Reading a minibinder's interface with a Pseudomonas zinc-finger protein

The target was a Pseudomonas protein containing a transcription factor zinc-finger domain, and the sequence used may cover just one domain of it. The binding site spanned helices, strands and loops, mixing nonpolar side chains with polar and charged ones.

Target sequence: MACLICGATAIELLSAGHFVEMDCPECGYYGIPKELVDEISIREQKLHVERTRAYLAMRAENKQSPWITPVDINIHQLFVITPV

Starting minibinder, 93 residues long: SRQLAEALRIVREQLAKGRPRRAVEILFELYSPYGVSTLLVQVYDLAKRRGDTRLVARMMDVFDAFEVVHDRYMIKRRARIRGKRLGIPPHHQ

Structure prediction before any mutation:
Amino acid sequence: MACLICGATAIELLSAGHFVEMDCPECGYYGIPKELVDEISIREQKLHVERTRAYLAMRAENKQSPWITPVDINIHQLFVITPV
Amino acid sequence: SRQLAEALRIVREQLAKGRPRRAVEILFELYSPYGVSTLLVQVYDLAKRRGDTRLVARMMDVFDAFEVVHDRYMIKRRARIRGKRLGIPPHHQ
Repeated sequence: MACLICGATAIELLSAGHFVEMDCPECGYYGIPKELVDEISIREQKLHVERTRAYLAMRAENKQSPWITPVDINIHQLFVITPV
Repeated sequence: SRQLAEALRIVREQLAKGRPRRAVEILFELYSPYGVSTLLVQVYDLAKRRGDTRLVARMMDVFDAFEVVHDRYMIKRRARIRGKRLGIPPHHQ
């Protein structure tokens, strides 16, 4: 399966209900809501690779679960702004 | 929307009592984790559009509380799902 952040080949782990969990060799472990995956696909949005990796590294350094939610995207500006 | 108005009311009421975590907990009783996250961003965006700078600043406390409550909620849910043999890796507990 392709990583939702950088597009590299990644492993989808068992989901915990409403989340998809991914193990990407480039971006590491993270979780993302299933509804957000659908929204990203429908709106053709992209996660910014370097900012999202920095966010995930910060969570790992703080020994916190590496979730990507709408709150996190808002706080850390994780979406790439794509001109039409 | 009715959900946004309700979320705003809950957030304002609990912030007036100094209880940003309680606001998030109440929302988790009513909505899914994704729903709560979406509603909190919408409350934040609404506060910005209305120029409510105090609420905008106070929403940072609410977002901090969301991370804590959400993480705890997901740990408890994963434990119940793991008990049903879904095979969650140990280093993600």

All structures and binding outcomes here are computer predictions rather than measurements. Each variant was built on the best design so far and compared with it, and replacements always refer to the binder.

Variant 1. Against the target, the Y44E form was predicted to perform worse than the starting design. Y44, on the binder's third helix, had rested against the target's N74. Glutamate traded a broad aromatic ring for a negative charge, which may have suited that spot poorly. The variant could not be placed reliably on the target, so its new contacts were unknown, and it was dropped.

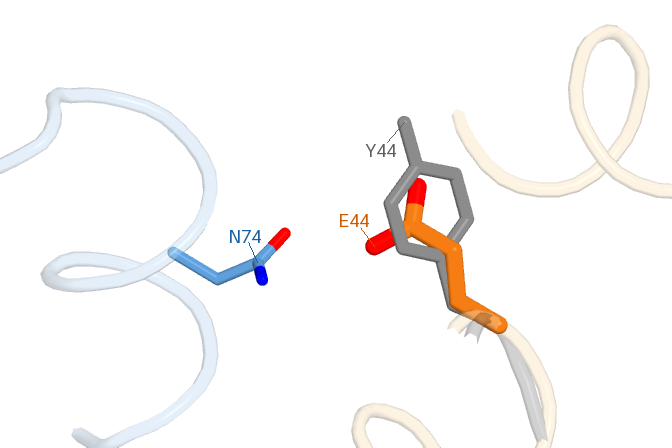
Y44E laid onto the earlier design's pose near target N74, with the old side chain in gray, the new one in orange and the target in blue. Dashes in these pictures mark polar contacts in a single prediction; the text follows the consensus of the predictions, so the two can differ.

Variant 2. Carrying R77E, the binder formed a far stronger modelled interaction than the starting design. R77, on the fourth helix, had only grazed target A16, G17 and H18, and the glutamate found no lasting partner. Elsewhere, binder H70 gained contact with target T69. These contacts hardly explained so large a gain, though an acidic residue may have steadied a helix crowded with positive charges. R77E was carried forward.

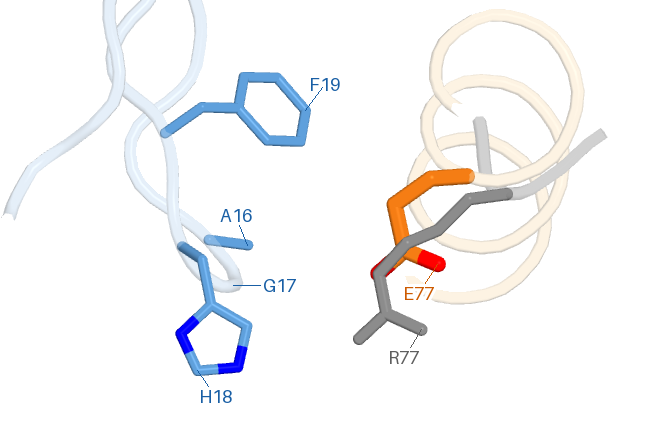
R77E beside target A16, G17, H18 and F19.

Variant 3. It seemed that F66L + R85I left predicted affinity far lower. The ring of F66, on the binder's fourth helix, had lain against target T69 and V71, while binder R85 sat in a loop with no regular partner. No trustworthy pose emerged for the variant. Losing the ring was a plausible cause, but the two replacements were not separated, and neither was kept.

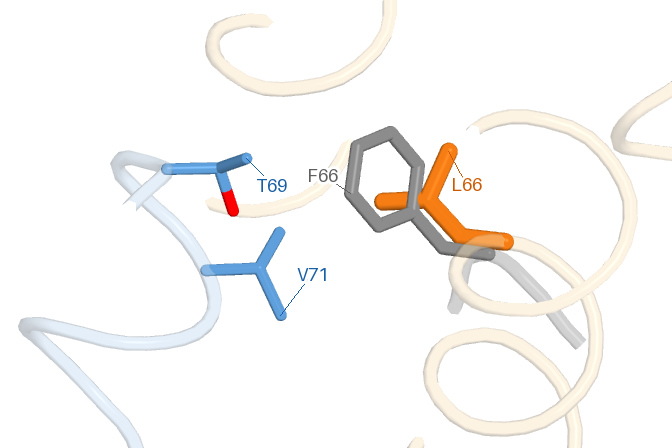
F66L with target T69 and V71.

Variant 4. The F63I + E67S form performed better in the predictions than the best design so far. On the fourth helix, isoleucine preserved the phenylalanine's contacts with target V71 and I75, while serine exchanged a salt bridge to target R59 for a hydrogen bond. Binder Y44 shifted from target N74 to I75, and binder D71 lost a hydrogen bond to target W67. In the starting design, E67 had sat near the target's similarly charged D72, so serine may have eased a repulsion. Both replacements were kept, their separate shares unknown.

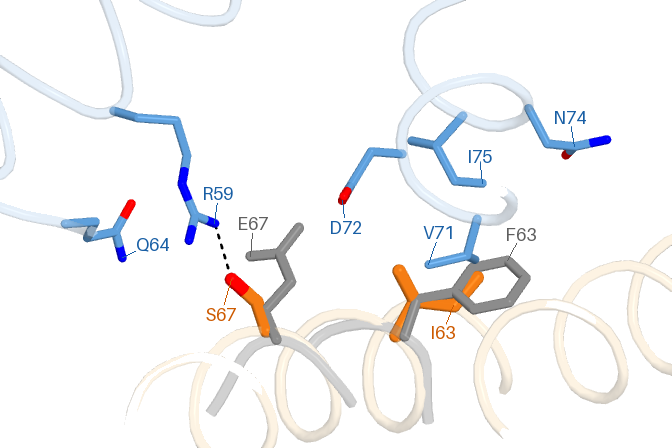
F63I + E67S with target residues including R59, V71, D72 and I75.

Variant 5. With I63T + P89I, the computed interaction was weaker than that of the best design so far. Threonine still reached target V71 and I75, but brought a polar hydroxyl to two hydrocarbon side chains, probably a poor match. Binder loop residue 89 lost its faint contact with target Y29 and S65, which could also have mattered. Binder L40 picked up contact with target V71, but the pair was discarded.

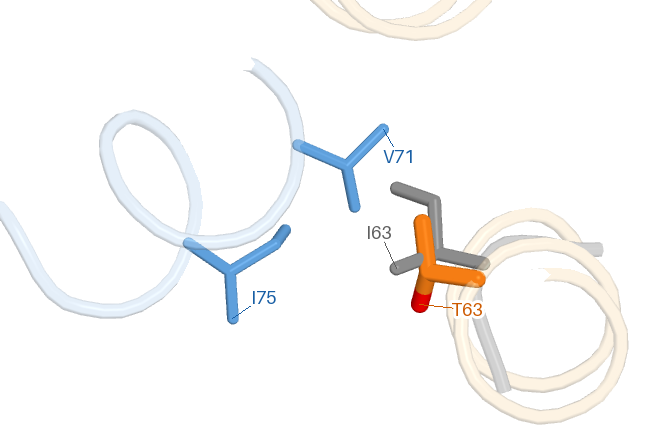
I63T with target V71 and I75.

Variant 6. T38V appeared to raise predicted affinity. On the binder's third helix, threonine had only brushed target P70, whereas valine settled against it. The two side chains are nearly the same shape, with a methyl in valine where threonine has a hydroxyl, so the gain likely came from offering a nonpolar surface to the proline ring. T38V joined the best design so far.

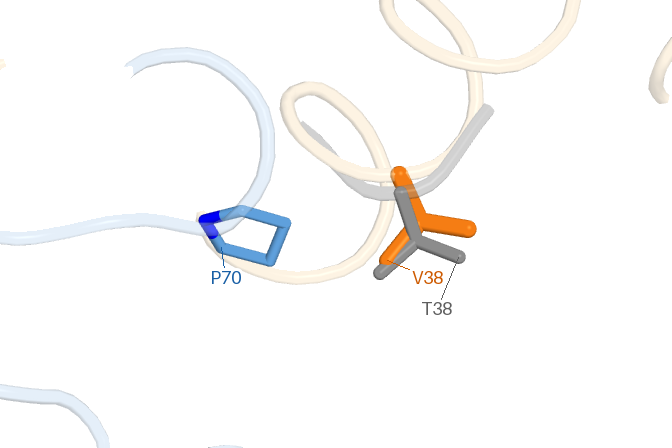
T38V with target P70.

Variant 7. Against the target, the S37M form was predicted to perform far worse than the best design so far. This third-helix serine had touched target P70 and hydrogen bonded to T69 and the backbone of V71. Methionine spread across target F19, P33, T69 and P70 but made neither bond. Binder V38 also came away from target P70, and binder H70 traded target T69 for F19. Wider contact apparently could not make up for a small, well-placed hydroxyl, and serine stayed.

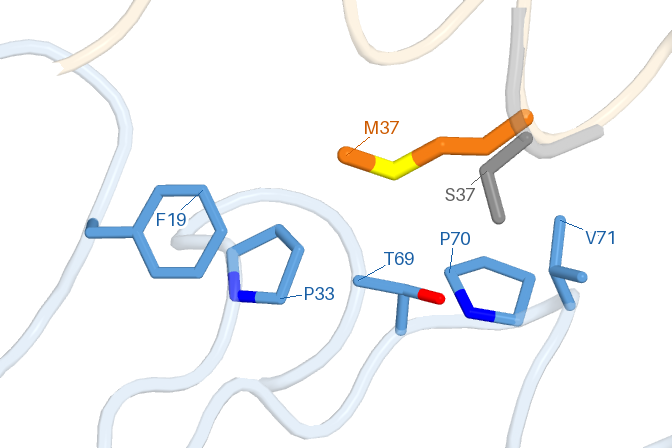
S37M among target F19, P33, T69, P70 and V71.

Variant 8. Carrying M74I + P89N, the binder roughly matched the best design so far in modelled binding. At position 74 on the fourth helix, isoleucine met target F19 and W67 as methionine had, suggesting that these rings could accept either nonpolar partner. Binder loop position 89 had no lasting contact before or after. Binder H70 lost its contact with target T69 at no evident cost. Neither replacement was adopted.

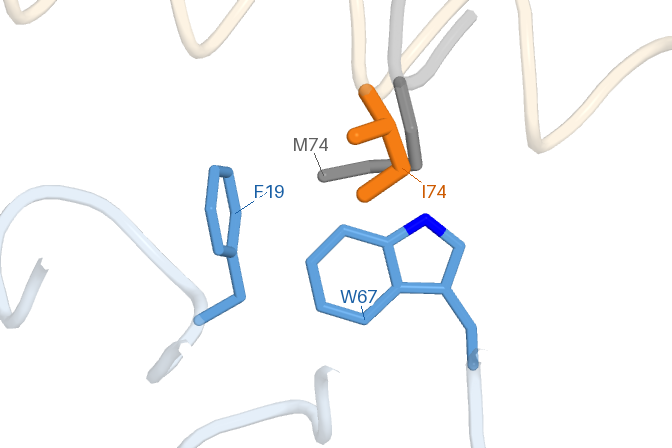
M74I with target F19 and W67.

Variant 9. R12E + S67M seemed to leave expected affinity lower. Position 12, on the binder's first helix, did not engage the target in either form. Methionine at 67 leaned on target R59 where serine had hydrogen bonded to it, while binder D71 regained its bond to target W67 and binder H70 left target T69. The arginine may have preferred a small polar partner, although an indirect effect of R12E remained possible. The pair was set aside.

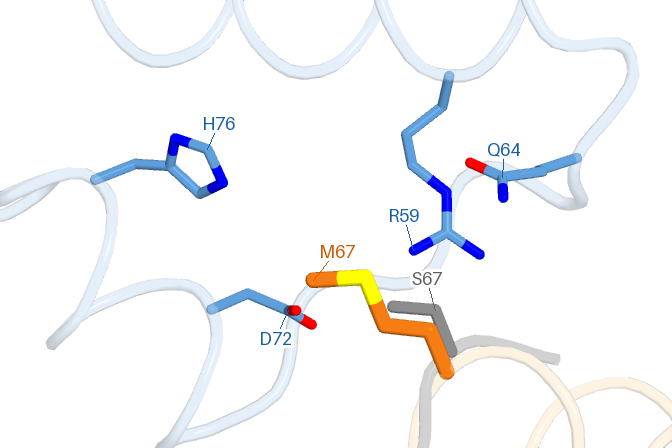
S67M with target R59, Q64, D72 and H76.

Variant 10. The I88Y form performed about on a par with the best design so far in the predictions. Neither isoleucine nor tyrosine at this binder loop position held a contact with the target, so the larger ring presumably had nothing to add. Isoleucine was retained.

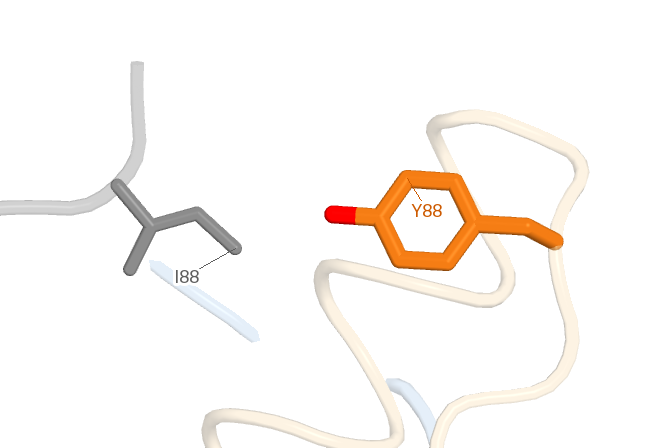
I88Y with the old binder laid onto the new pose and no target residue close enough to draw.

Variant 11. With Y34M + R85Y, the binder's predicted interaction was far weaker than that of the best design so far. Y34, on the third helix, had nestled among target P33, E35, L36 and P70. Methionine reached the same residues, and binder loop position 85 stayed unengaged, so the contacts offered little explanation beyond binder H70 slipping off target T69. A flexible chain may have filled the space less well than a flat, rigid ring. Both replacements were dropped.

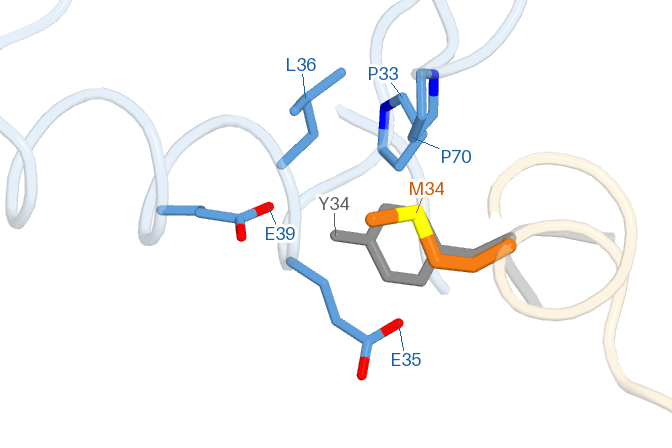
Y34M among target P33, E35, L36, E39 and P70.

Variant 12. V41M + D71H appeared to lower computed affinity. On the third helix, methionine kept the valine's contacts with target P70, V71 and N74. On the fourth, histidine both touched and hydrogen bonded to target S65, as aspartate had. With the partners unchanged, the cause was unclear: extra bulk at binder position 41 and the lost charge at 71 were both candidates. The pair was not kept.

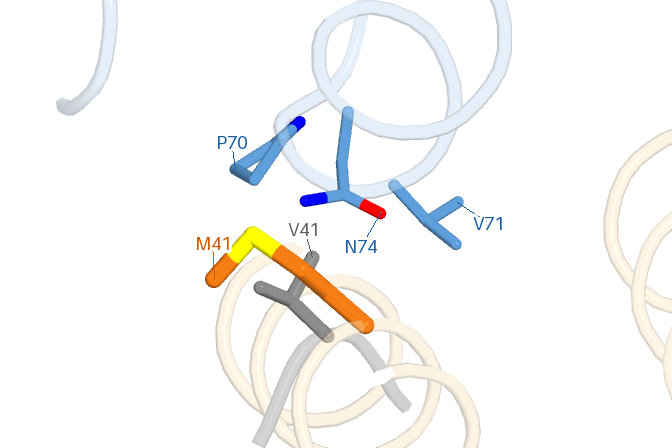
V41M with target P70, V71 and N74.

Variant 13. Against the target, the I88V form was predicted to do about as well as the best design so far. The shorter side chain, like the original, made no persistent contact. Together with the tyrosine variant, this suggested that size mattered little at this binder loop position. Isoleucine again stayed.

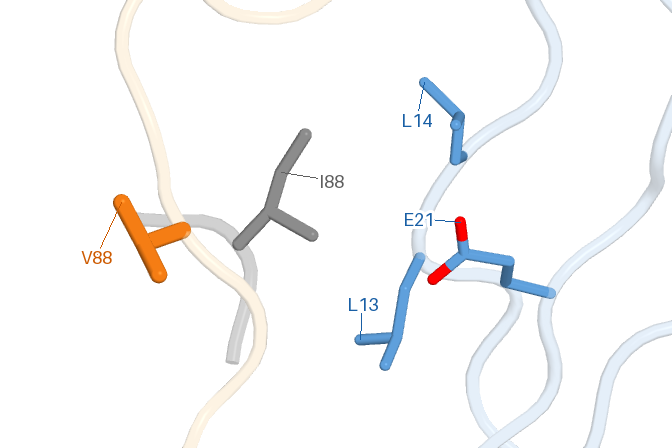
I88V with target L13, L14 and E21.

Variant 14. Carrying I63L, the binder formed a weaker modelled interaction than the best design so far. Leucine still met target V71 and I75, but binder S37 lost its hydrogen bonds to target T69 and the V71 backbone, and binder V38 lost target P70. Leucine differs from isoleucine only in where it branches, so a small change of shape on the fourth helix seems to have unsettled the third helix's fit. Isoleucine was retained.

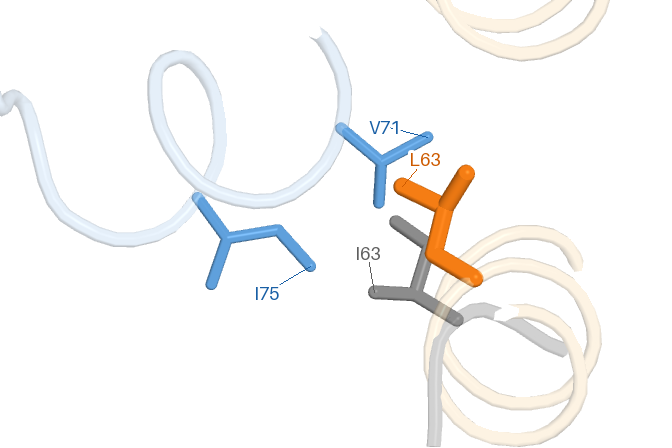
I63L with target V71 and I75.

Variant 15. It seemed that D45T + H91Y left predicted affinity about where it was. Position 45, on the binder's third helix, only skimmed target N74 in either form. Tyrosine at loop position 91 reached target Y29 and P66, where histidine had found no stable partner. The added contact brought no clear net benefit, and the pair was not carried forward.

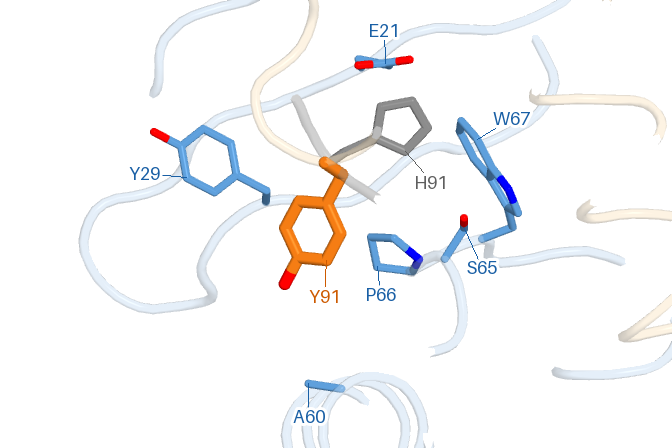
H91Y with target residues including Y29, S65, P66 and W67.

Variant 16. The D71N + R78N form fared worse in the predictions than the best design so far. On the fourth helix, asparagine at 71 still hydrogen bonded to target S65 and added a bond to its backbone, though it no longer packed against it. Asparagine at 78 gave up the salt bridge to target E21 and only grazed F19, E21 and W67. Binder H70 also left target T69. The lost charge pair was a likely contributor, but was not tested alone. Neither replacement was kept.

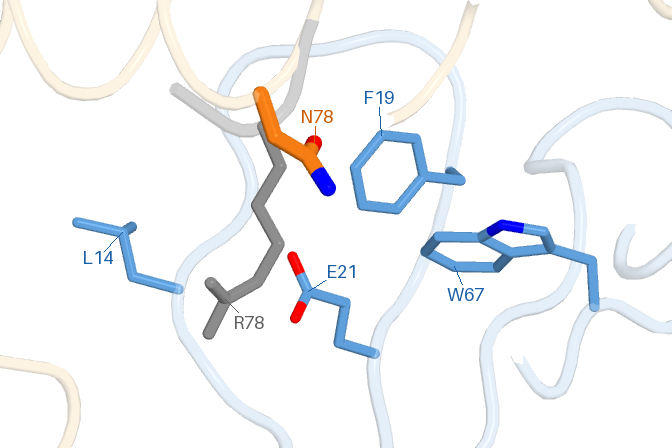
R78N with target L14, F19, E21 and W67.

Variant 17. With Y34H + Y44L, the computed interaction was weaker than that of the best design so far. Histidine at 34 held on to target E35, L36 and P70 and gained a hydrogen bond to E39, but lost P33. Leucine at 44 scarcely reached target N74 and I75, where tyrosine had rested on I75. Both replacements shrank aromatic side chains on the third helix, and either could have loosened the fit. They were discarded.

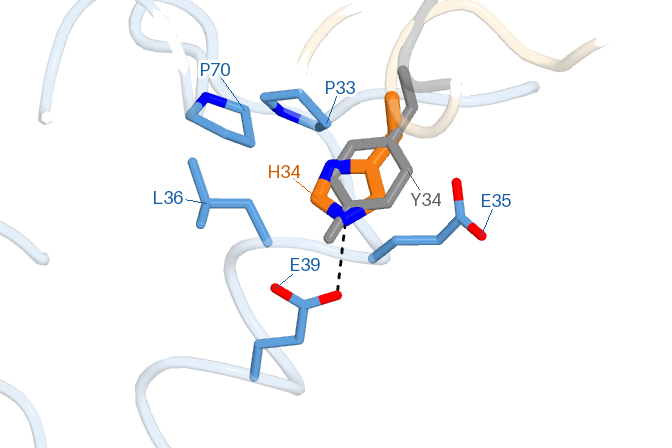
Y34H among target P33, E35, L36, E39 and P70.

Variant 18. Y44F appeared to leave expected affinity essentially unchanged. Phenylalanine lay against target I75 just as tyrosine had. Read alongside the glutamate and leucine variants, this suggested that the ring mattered at binder position 44 while the hydroxyl was dispensable. Tyrosine stayed.

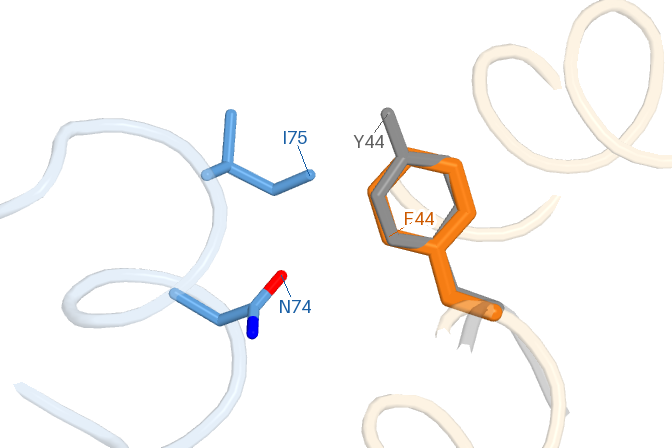
Y44F with target N74 and I75.

The best design overall was variant 6, carrying T38V + F63I + E67S + R77E. It was predicted to bind far better than the starting design, and its interface was modelled with confidence.

Final sequence: SRQLAEALRIVREQLAKGRPRRAVEILFELYSPYGVSVLLVQVYDLAKRRGDTRLVARMMDVIDAFSVVHDRYMIKERARIRGKRLGIPPHHQ

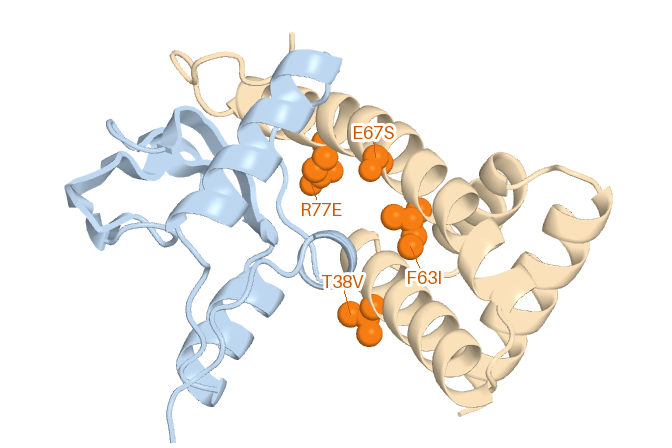
The final complex, with the target in pale blue, the binder in pale orange and side chains that differ from the start as orange spheres.

Against this target, the predictions favored a binder whose third and fourth helices covered target P70, V71 and I75 with closely fitting nonpolar side chains. On the binder, that meant valines at 38 and 41, isoleucine at 63 and an aromatic ring at 44. Tyrosine at 34 and phenylalanine at 66 also looked important, although the evidence for them, as for position 41, came from paired replacements. Binder H70 and a nonpolar residue at 74 covered target W67, with the latter also meeting F19.

The favored polar residues on the binder were serine at 37 for target T69 and the V71 backbone, serine at 67 for target R59, aspartate at 71 for target S65 and arginine at 78 for target E21. Glutamate was strongly preferred to arginine at 77, despite having no steady partner.

The predictions argued against bulk at binder position 37, leucine at 63 and a negative charge at 44. Less directly, they disfavored threonine at 63, methionine at 67, shrinking the interface aromatics and removing the salt bridge at 78. The replacements tried in the binder's terminal loop offered no gain, even when one added contact with the target.